Scientist: The target is the protein component of ribonuclease P, with this sequence: MKNFDKFSTNEEFSSVYKVGKKWHCEGVIIFYLNSYEKKIAVVASKKVGKAVVRNRSKRILRALFAKFERYLQDGKYIFVAKNEITELSFSRLEKNLKWGLKKLECFK

The starting design is an 86-residue minibinder: SDEELRLEAIERAERVLDYVREEIHNQITRRMDRLITRVFPYVYGLADDERAFHRALRELRRLARERGLDRLAELASEVIEVLDRI

The two are predicted to dock like this:
Amino acid sequence: MKNFDKFSTNEEFSSVYKVGKKWHCEGVIIFYLNSYEKKIAVVASKKVGKAVVRNRSKRILRALFAKFERYLQDGKYIFVAKNEITELSFSRLEKNLKWGLKKLECFK
Amino acid sequence: SDEELRLEAIERAERVLDYVREEIHNQITRRMDRLITRVFPYVYGLADDERAFHRALRELRRLARERGLDRLAELASEVIEVLDRI
């Protein structure tokens, strides 16, 4: 069962970007906004590569979000894949993401 | 190449977005905020309309100059100069 919904509009996405907390990890940027809503957006900078590479990177981040989601506070999350992501193992990216979520105080 | 210039424009536009968010979030008008909302989706691959992106940056630069937000105007100009080369 998925506990978080996708973002519905670019305005919703922009609102989290503008006022949410931000943490820069190797390979990923995390944005978090405290909210009663439970939302997730996974996006990839064009600097990650061509569409195939960007889609693979997004799939990896979605898989990692699924591993953490039931331990996360309610709110709106954005994961942005950065160009370094293509050189990171799944295990390293998982550790980076877990650390970033901890620093943003997103764990219950 | 044109693709390399587009990627450079996107990277520099990220600097515009970061600057607004981190340094001047309380100094932008509602009108400027609406322009940022047009820039953000293009930078993060949610939109592909390069003309709209370019127009939003030009208008953002104009409004920044009107309000004396010189650093914002400079950052916007850097993106526009790259886009003009495409």

How does it sit?

Colleague: The structures and binding effects here are all model predictions, and experiments could show otherwise. The binder uses two helices and a loop. On its first helix, Ile10 and Glu11 meet target Lys46 and Lys47, while Leu17, Asp18 and Arg21 lie around target Tyr17 and Lys22. The second helix, from Asp33 to Tyr44, runs along the target helix bearing Asn10, Phe13, Ser14, Tyr17 and Lys18. In the binder's loop, Leu46 rests on target Phe13 and Val43, and Asp48 pairs with target Lys46.

Scientist: How does the binder mutant Leu17→Phe + Pro41→Arg look for binding?

Colleague: Unremarkable, with predicted binding about unchanged. Phe17 gives up leucine's contact with target Tyr17, while Arg41 hydrogen-bonds to target Asn10, which proline only rested against. The effects may cancel, or both may be small. The starting design remains the incumbent, the best so far, on which each new mutant is built.

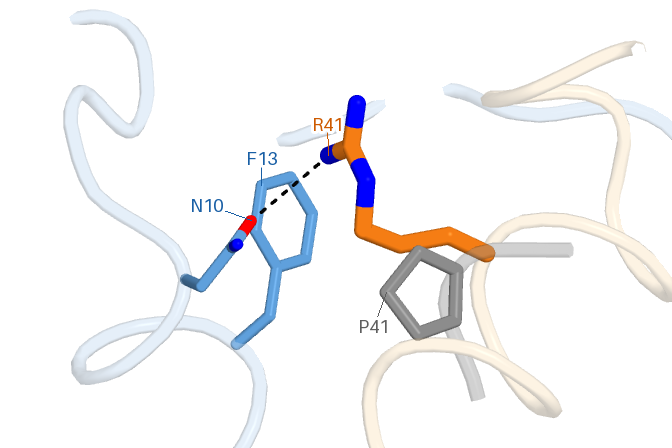
Pro41→Arg near target Asn10 and Phe13, with the old side chain gray, the new one orange and target residues blue. The close-ups each come from a single predicted structure, whose polar contacts are dashed; the text follows the consensus of the predictions, so the two can differ.

Scientist: Does Thr37→Asp + Phe40→Tyr impair binding?

Colleague: No, it improves predicted binding. Thr37 merely touched target Ser14, whereas Asp37 hydrogen-bonds to it and forms a salt bridge with target Lys18. Tyr40 loses contact with target Phe13 but stays on Ser14 and Tyr17, adding a hydrogen bond to the Ser14 backbone. Either substitution could contribute, and both go into the new incumbent.

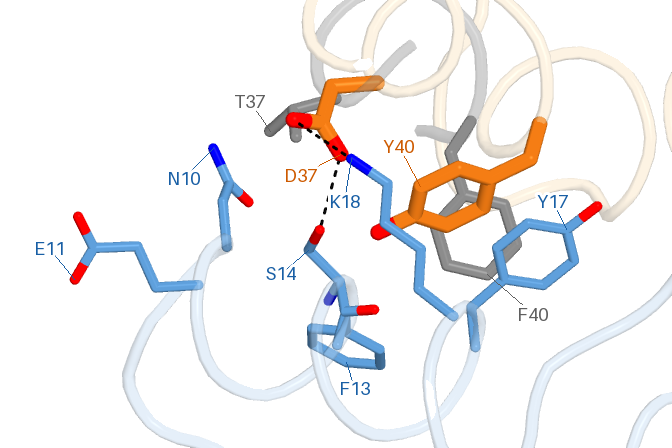
Thr37→Asp + Phe40→Tyr beside target Phe13, Ser14, Tyr17 and Lys18.

Scientist: Any binding penalty from Glu14→Lys + Asp48→Ser?

Colleague: Yes, a large predicted penalty, and the mutant has no reliable placement on the target. Glu14 formed a salt bridge with target Lys22, and Asp48 with target Lys46. Reversing one charge and removing the other plausibly hurts against these lysines, though I can't apportion the loss.

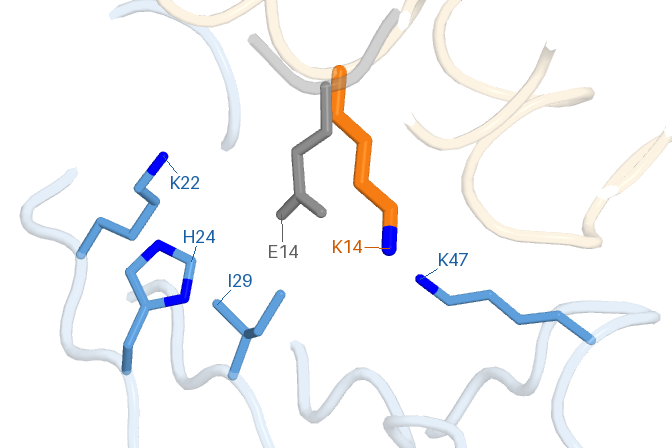
Glu14→Lys with target Lys22, His24, Ile29 and Lys47.

Scientist: How does Tyr44→Ser look?

Colleague: Very poor; predicted binding falls sharply, and the binding position becomes uncertain. Tyr44 nestles against target Tyr17, Ile29, Phe31 and Val80 and hydrogen-bonds to Lys22. Serine is presumably too small to fill that largely hydrophobic patch.

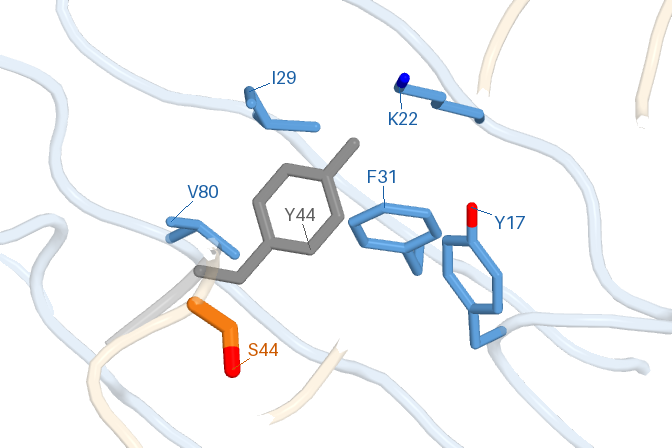
Tyr44→Ser, overlaid on the earlier design's pose, with target Tyr17, Lys22, Ile29, Phe31 and Val80.

Scientist: Does Asp33→Glu + Asp48→Glu impair binding?

Colleague: Yes, predicted binding is impaired, and the mutant's orientation is in doubt. The aspartates paired with target Lys18 and Lys46, respectively. Glutamate keeps the charge but adds a carbon, so reach may matter at one or both sites.

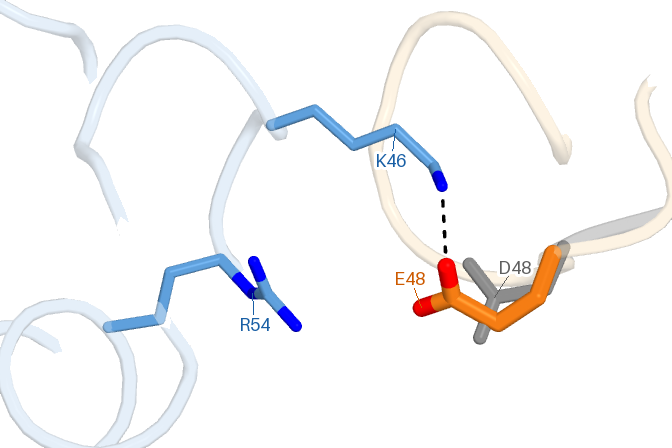
Asp48→Glu near target Lys46 and Arg54.

Scientist: Any penalty from Asp37→Thr + Tyr40→Ala?

Colleague: Yes, a penalty is predicted. Thr37 still hydrogen-bonds to target Ser14 and Lys18 but cannot make a salt bridge. Ala40 touches target Tyr17 but loses the tyrosine's hold on Ser14. The missing charge, the missing ring or both could be responsible.

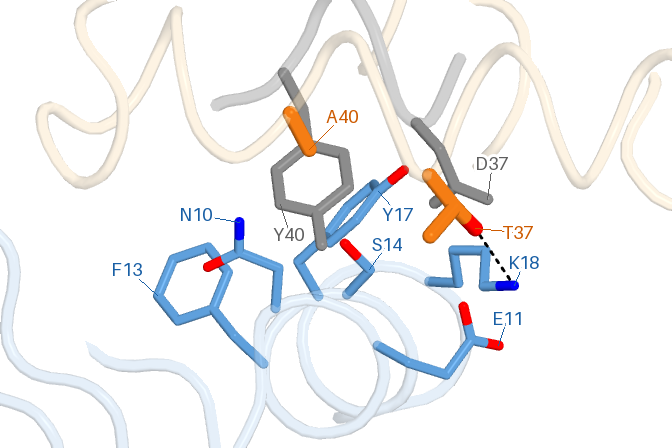
Asp37→Thr + Tyr40→Ala with target Glu11, Ser14, Tyr17 and Lys18.

Scientist: How does Pro41→Phe + Val43→Leu look?

Colleague: Promising: modelled binding improves. Pro41 has no lasting contact in the incumbent, whereas Phe41 lies against target Asn10 and Tyr17. Val43 only grazed target Ser45, while Leu43 makes a backbone-to-backbone hydrogen bond with target Lys46. Binder Tyr40 loses its hydrogen bond but gains contact with target Lys18. The added ring is a plausible source of the gain, though the substitutions come together. Both are carried forward.

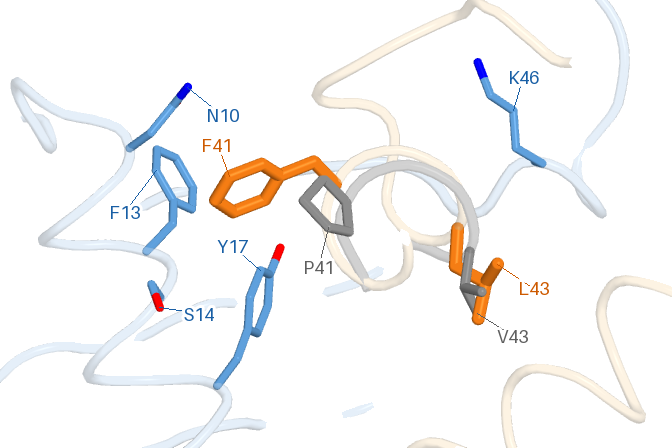
Pro41→Phe + Val43→Leu with target Asn10, Phe13, Tyr17 and Lys46.

Scientist: Does Ile10→Asp impair binding?

Colleague: No, it greatly improves predicted binding. Ile10 leaned on target Lys46 and Lys47, and Asp10 forms a salt bridge with Lys47. A carboxylate seems to suit this positive spot better than a hydrocarbon does. Elsewhere, binder Glu14 picks up bonds to target Lys22 and His24, and binder Arg21 to the target's Val19 backbone, although Leu43 loses its backbone bond. This becomes the incumbent.

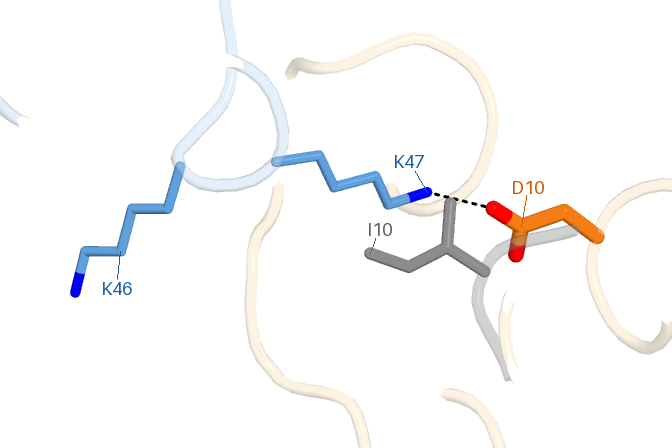
Ile10→Asp beside target Lys46 and Lys47.

Scientist: Any penalty from Phe41→Thr + Tyr44→Phe?

Colleague: Yes, a heavy one in the prediction, with no trustworthy arrangement of the complex. Phe41 covered target Asn10, Ser14 and Tyr17, a span threonine is unlikely to match. Phe44 keeps a ring but lacks the hydroxyl for bonding to target Lys22. This pair can't tell us whether the hydroxyl itself matters.

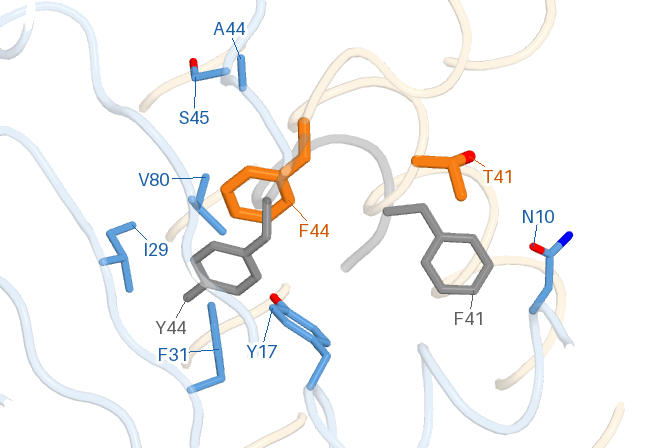
Phe41→Thr + Tyr44→Phe with target Asn10, Tyr17, Ile29, Phe31 and Val80.

Scientist: How does Asp37→Ser look?

Colleague: Very poor; computed binding deteriorates steeply. Serine hydrogen-bonds to target Lys18, but the salt bridge and the bond to target Ser14 are gone. As a lone substitution, it suggests that a small polar group can't replace the carboxylate.

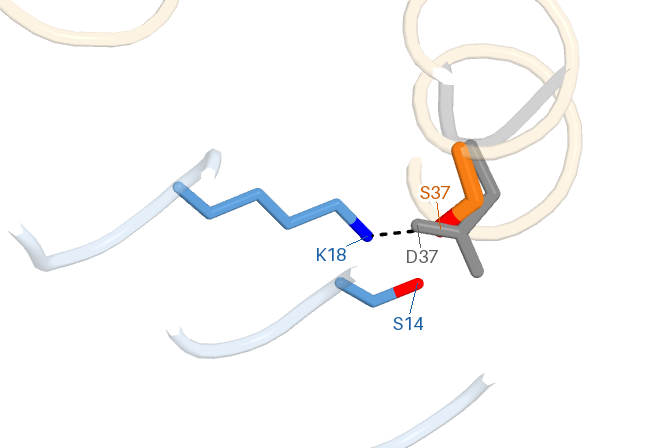
Asp37→Ser with target Ser14 and Lys18.

Scientist: Does Leu46→Tyr impair binding?

Colleague: Yes, it is predicted to impair it severely. Leucine sits against target Phe13, Tyr17 and Val43. Tyrosine keeps only Val43 of those, and despite a new hydrogen bond to the target's Val42 backbone, binder Arg21, Tyr44 and Asp48 each lose one. The larger ring probably fits badly and disturbs the interface.

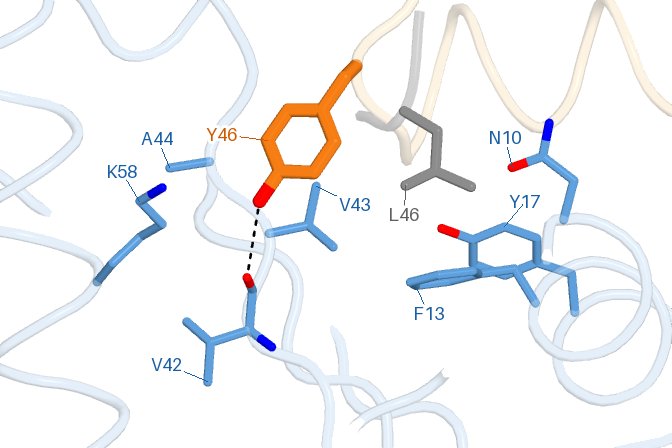
Leu46→Tyr with target Phe13, Tyr17, Val42 and Val43.

Scientist: Any penalty from Asp48→Glu on its own?

Colleague: Yes, a large computed penalty. In the incumbent, Asp48 hydrogen-bonds to the backbone of target Lys46. Glutamate trades that for a salt bridge with the same lysine, while binder Arg21 loses two bonds to the target backbone and comes near the like-charged target Lys22. I infer that aspartate's shorter reach helps seat the binder.

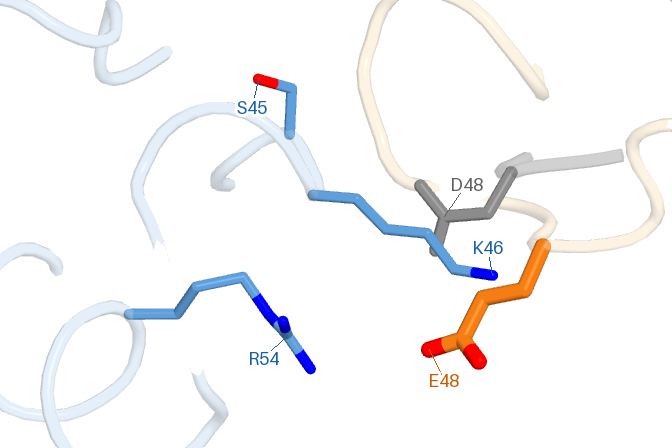
Asp48→Glu with target Ser45, Lys46 and Arg54.

Scientist: How does Phe41→Ser look?

Colleague: Very poor, with predicted binding far weaker. Serine maintains none of the ring's contacts with target Asn10, Ser14 and Tyr17, and binder Arg21 again loses bonds to the target backbone. This isolates position 41 and suggests that the ring's coverage matters.

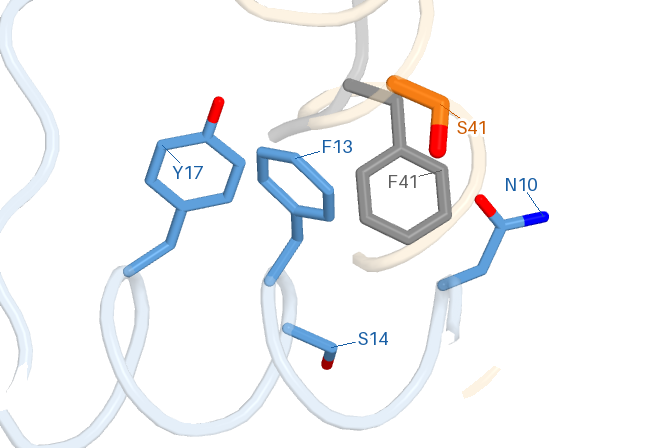
Phe41→Ser with target Asn10, Phe13, Ser14 and Tyr17.

Scientist: Does Tyr44→Glu + Asp48→Glu impair binding?

Colleague: Yes, badly in the prediction, and where the mutant sits is unclear. Glu44 replaces the ring on target Tyr17, Ile29 and Phe31 with a charge, likely a poor match. But Glu48 alone already costs a great deal, so Glu44's share is unknown.

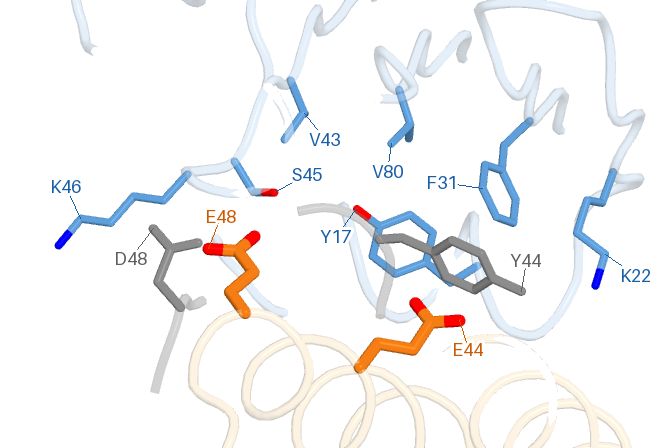
Tyr44→Glu + Asp48→Glu, overlaid on the earlier design's pose, with target Tyr17, Lys22, Phe31 and Lys46.

Scientist: Any penalty from Asp48→Trp?

Colleague: Yes, a steep one is expected. Tryptophan lies against target Lys46 and Arg54 but gives up aspartate's charge and its bond to the Lys46 backbone. Binder Arg21 suffers as it does with Glu48. Extra bulk apparently can't compensate for that short polar link.

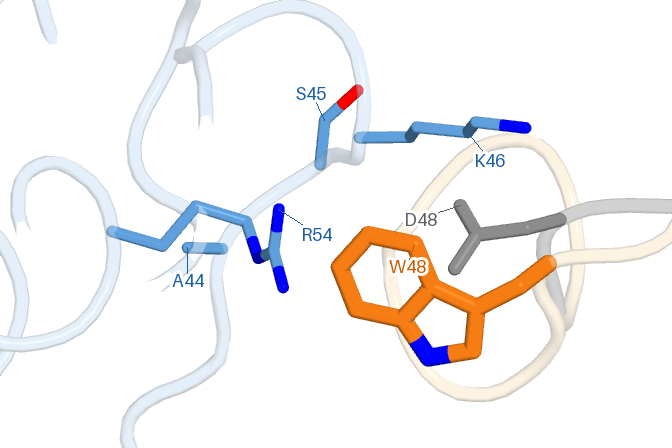
Asp48→Trp with target Ser45, Lys46 and Arg54.

Scientist: How does Asp37→Lys look?

Colleague: Very poor; modelled binding drops a long way. Lysine finds a salt bridge with target Glu11 but abandons Ser14 and Lys18, and binder Tyr40 and Arg21 also lose contacts with target Lys18. Together with the serine result, this points to a need for negative charge facing that lysine.

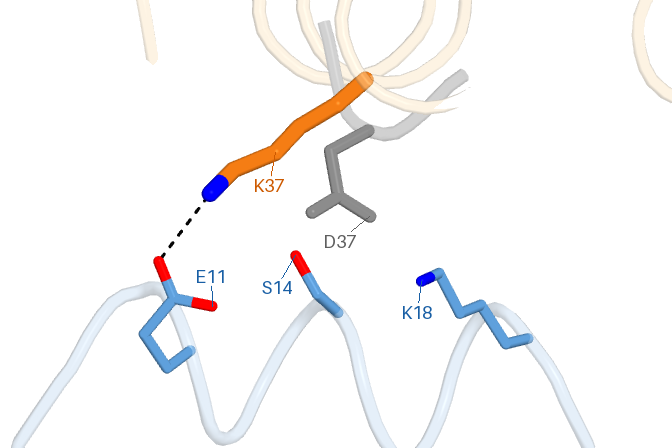
Asp37→Lys with target Glu11, Ser14 and Lys18.

Scientist: Does Leu43→Ile impair binding?

Colleague: No; predicted binding is left essentially intact. Both side chains only brush target Lys47, so there is probably little to gain or lose. The incumbent keeps leucine.

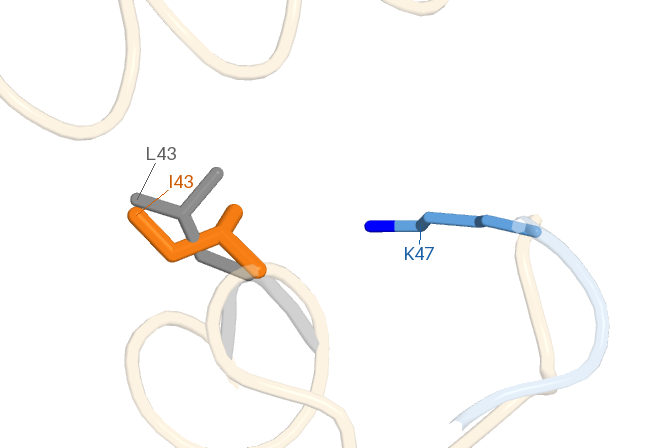
Leu43→Ile near target Lys47.

Scientist: Any penalty from Leu46→Ile?

Colleague: None to speak of in the prediction, and no bonus either. Isoleucine loses contact with target Tyr17 but keeps Phe13 and Val43. Unlike tyrosine, it matches leucine's size and oily character, which seems enough. Leucine stays here too.

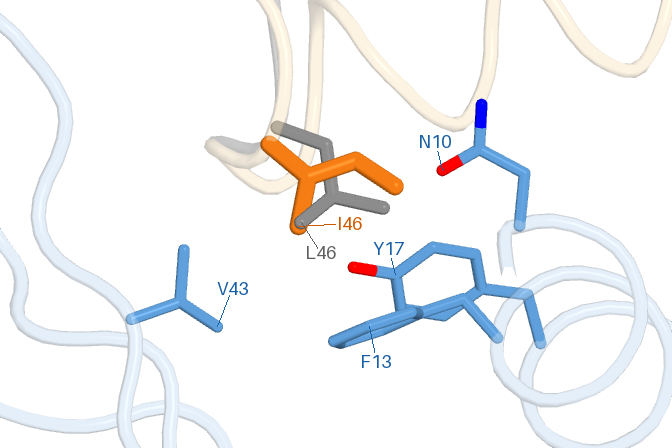
Leu46→Ile with target Phe13, Tyr17 and Val43.

Scientist: How does Glu14→Val + Asp48→Asn look?

Colleague: Very poor; predicted binding is much weaker, with no dependable docking position. Valine can't reproduce Glu14's salt bridge to target Lys22 or its hydrogen bond to His24. Asparagine keeps Asp48's size but removes the charge beside target Lys46. Either loss could explain the result.

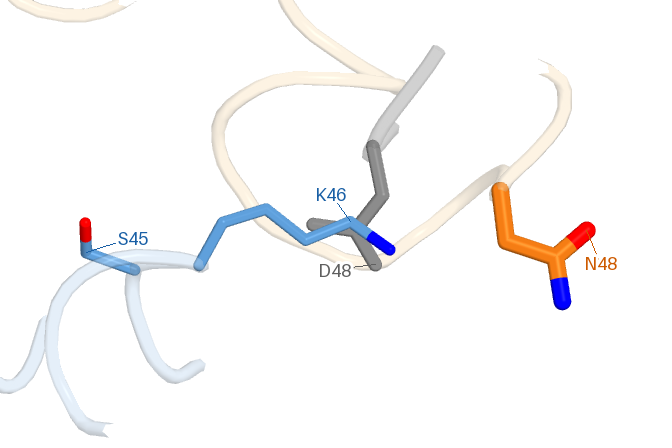
Asp48→Asn with target Ser45 and Lys46.

Scientist: Which design comes out best overall?

Colleague: The incumbent, carrying Ile10→Asp + Thr37→Asp + Phe40→Tyr + Pro41→Phe + Val43→Leu. It is predicted to bind far better than the start, with a confidently modelled interface.

Its sequence is: SDEELRLEADERAERVLDYVREEIHNQITRRMDRLIDRVYFYLYGLADDERAFHRALRELRRLARERGLDRLAELASEVIEVLDRI

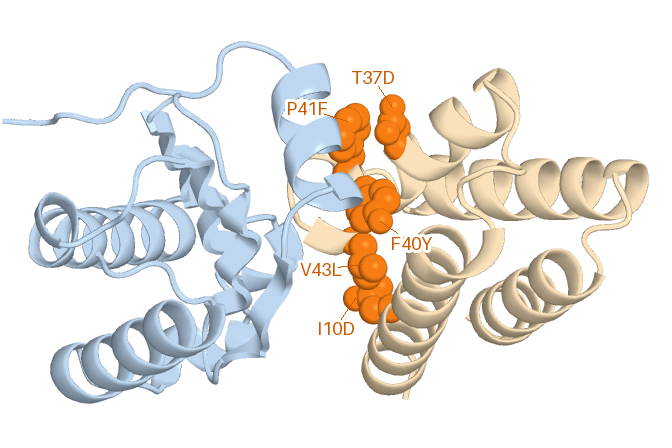
The whole final complex, with the target pale blue, the binder pale orange and side chains that differ from the start as orange spheres.

Scientist: So what does this target want from a binder?

Colleague: The predictions favor a hydrophobic center bordered by well-placed acids. In the center, binder Phe41 and Tyr44 supply rings around target Tyr17, with Tyr44 extending to target Ile29 and Phe31. Binder Tyr40 joins them, though it is never changed alone. Position 46 suits leucine or isoleucine against target Phe13 and Val43, and position 43 also accepts either.

Around that center, the predictions favor aspartate at binder position 10 facing target Lys47, at 37 facing target Ser14 and Lys18, and at 48 by the target's Lys46 backbone. Binder Glu14 and Asp33 also pair with lysines, but the evidence for them comes only from double mutants. Binder Asp18 and Arg21 add bonds around target residues 18 to 22, and their importance is untested.

The predictions argue against shrinking the rings at 41 or 44, putting tyrosine at 46, neutralizing or reversing the charge at 37, and placing a longer or bulkier residue at 48. Even a new salt bridge can accompany weaker predicted binding when established contacts are lost.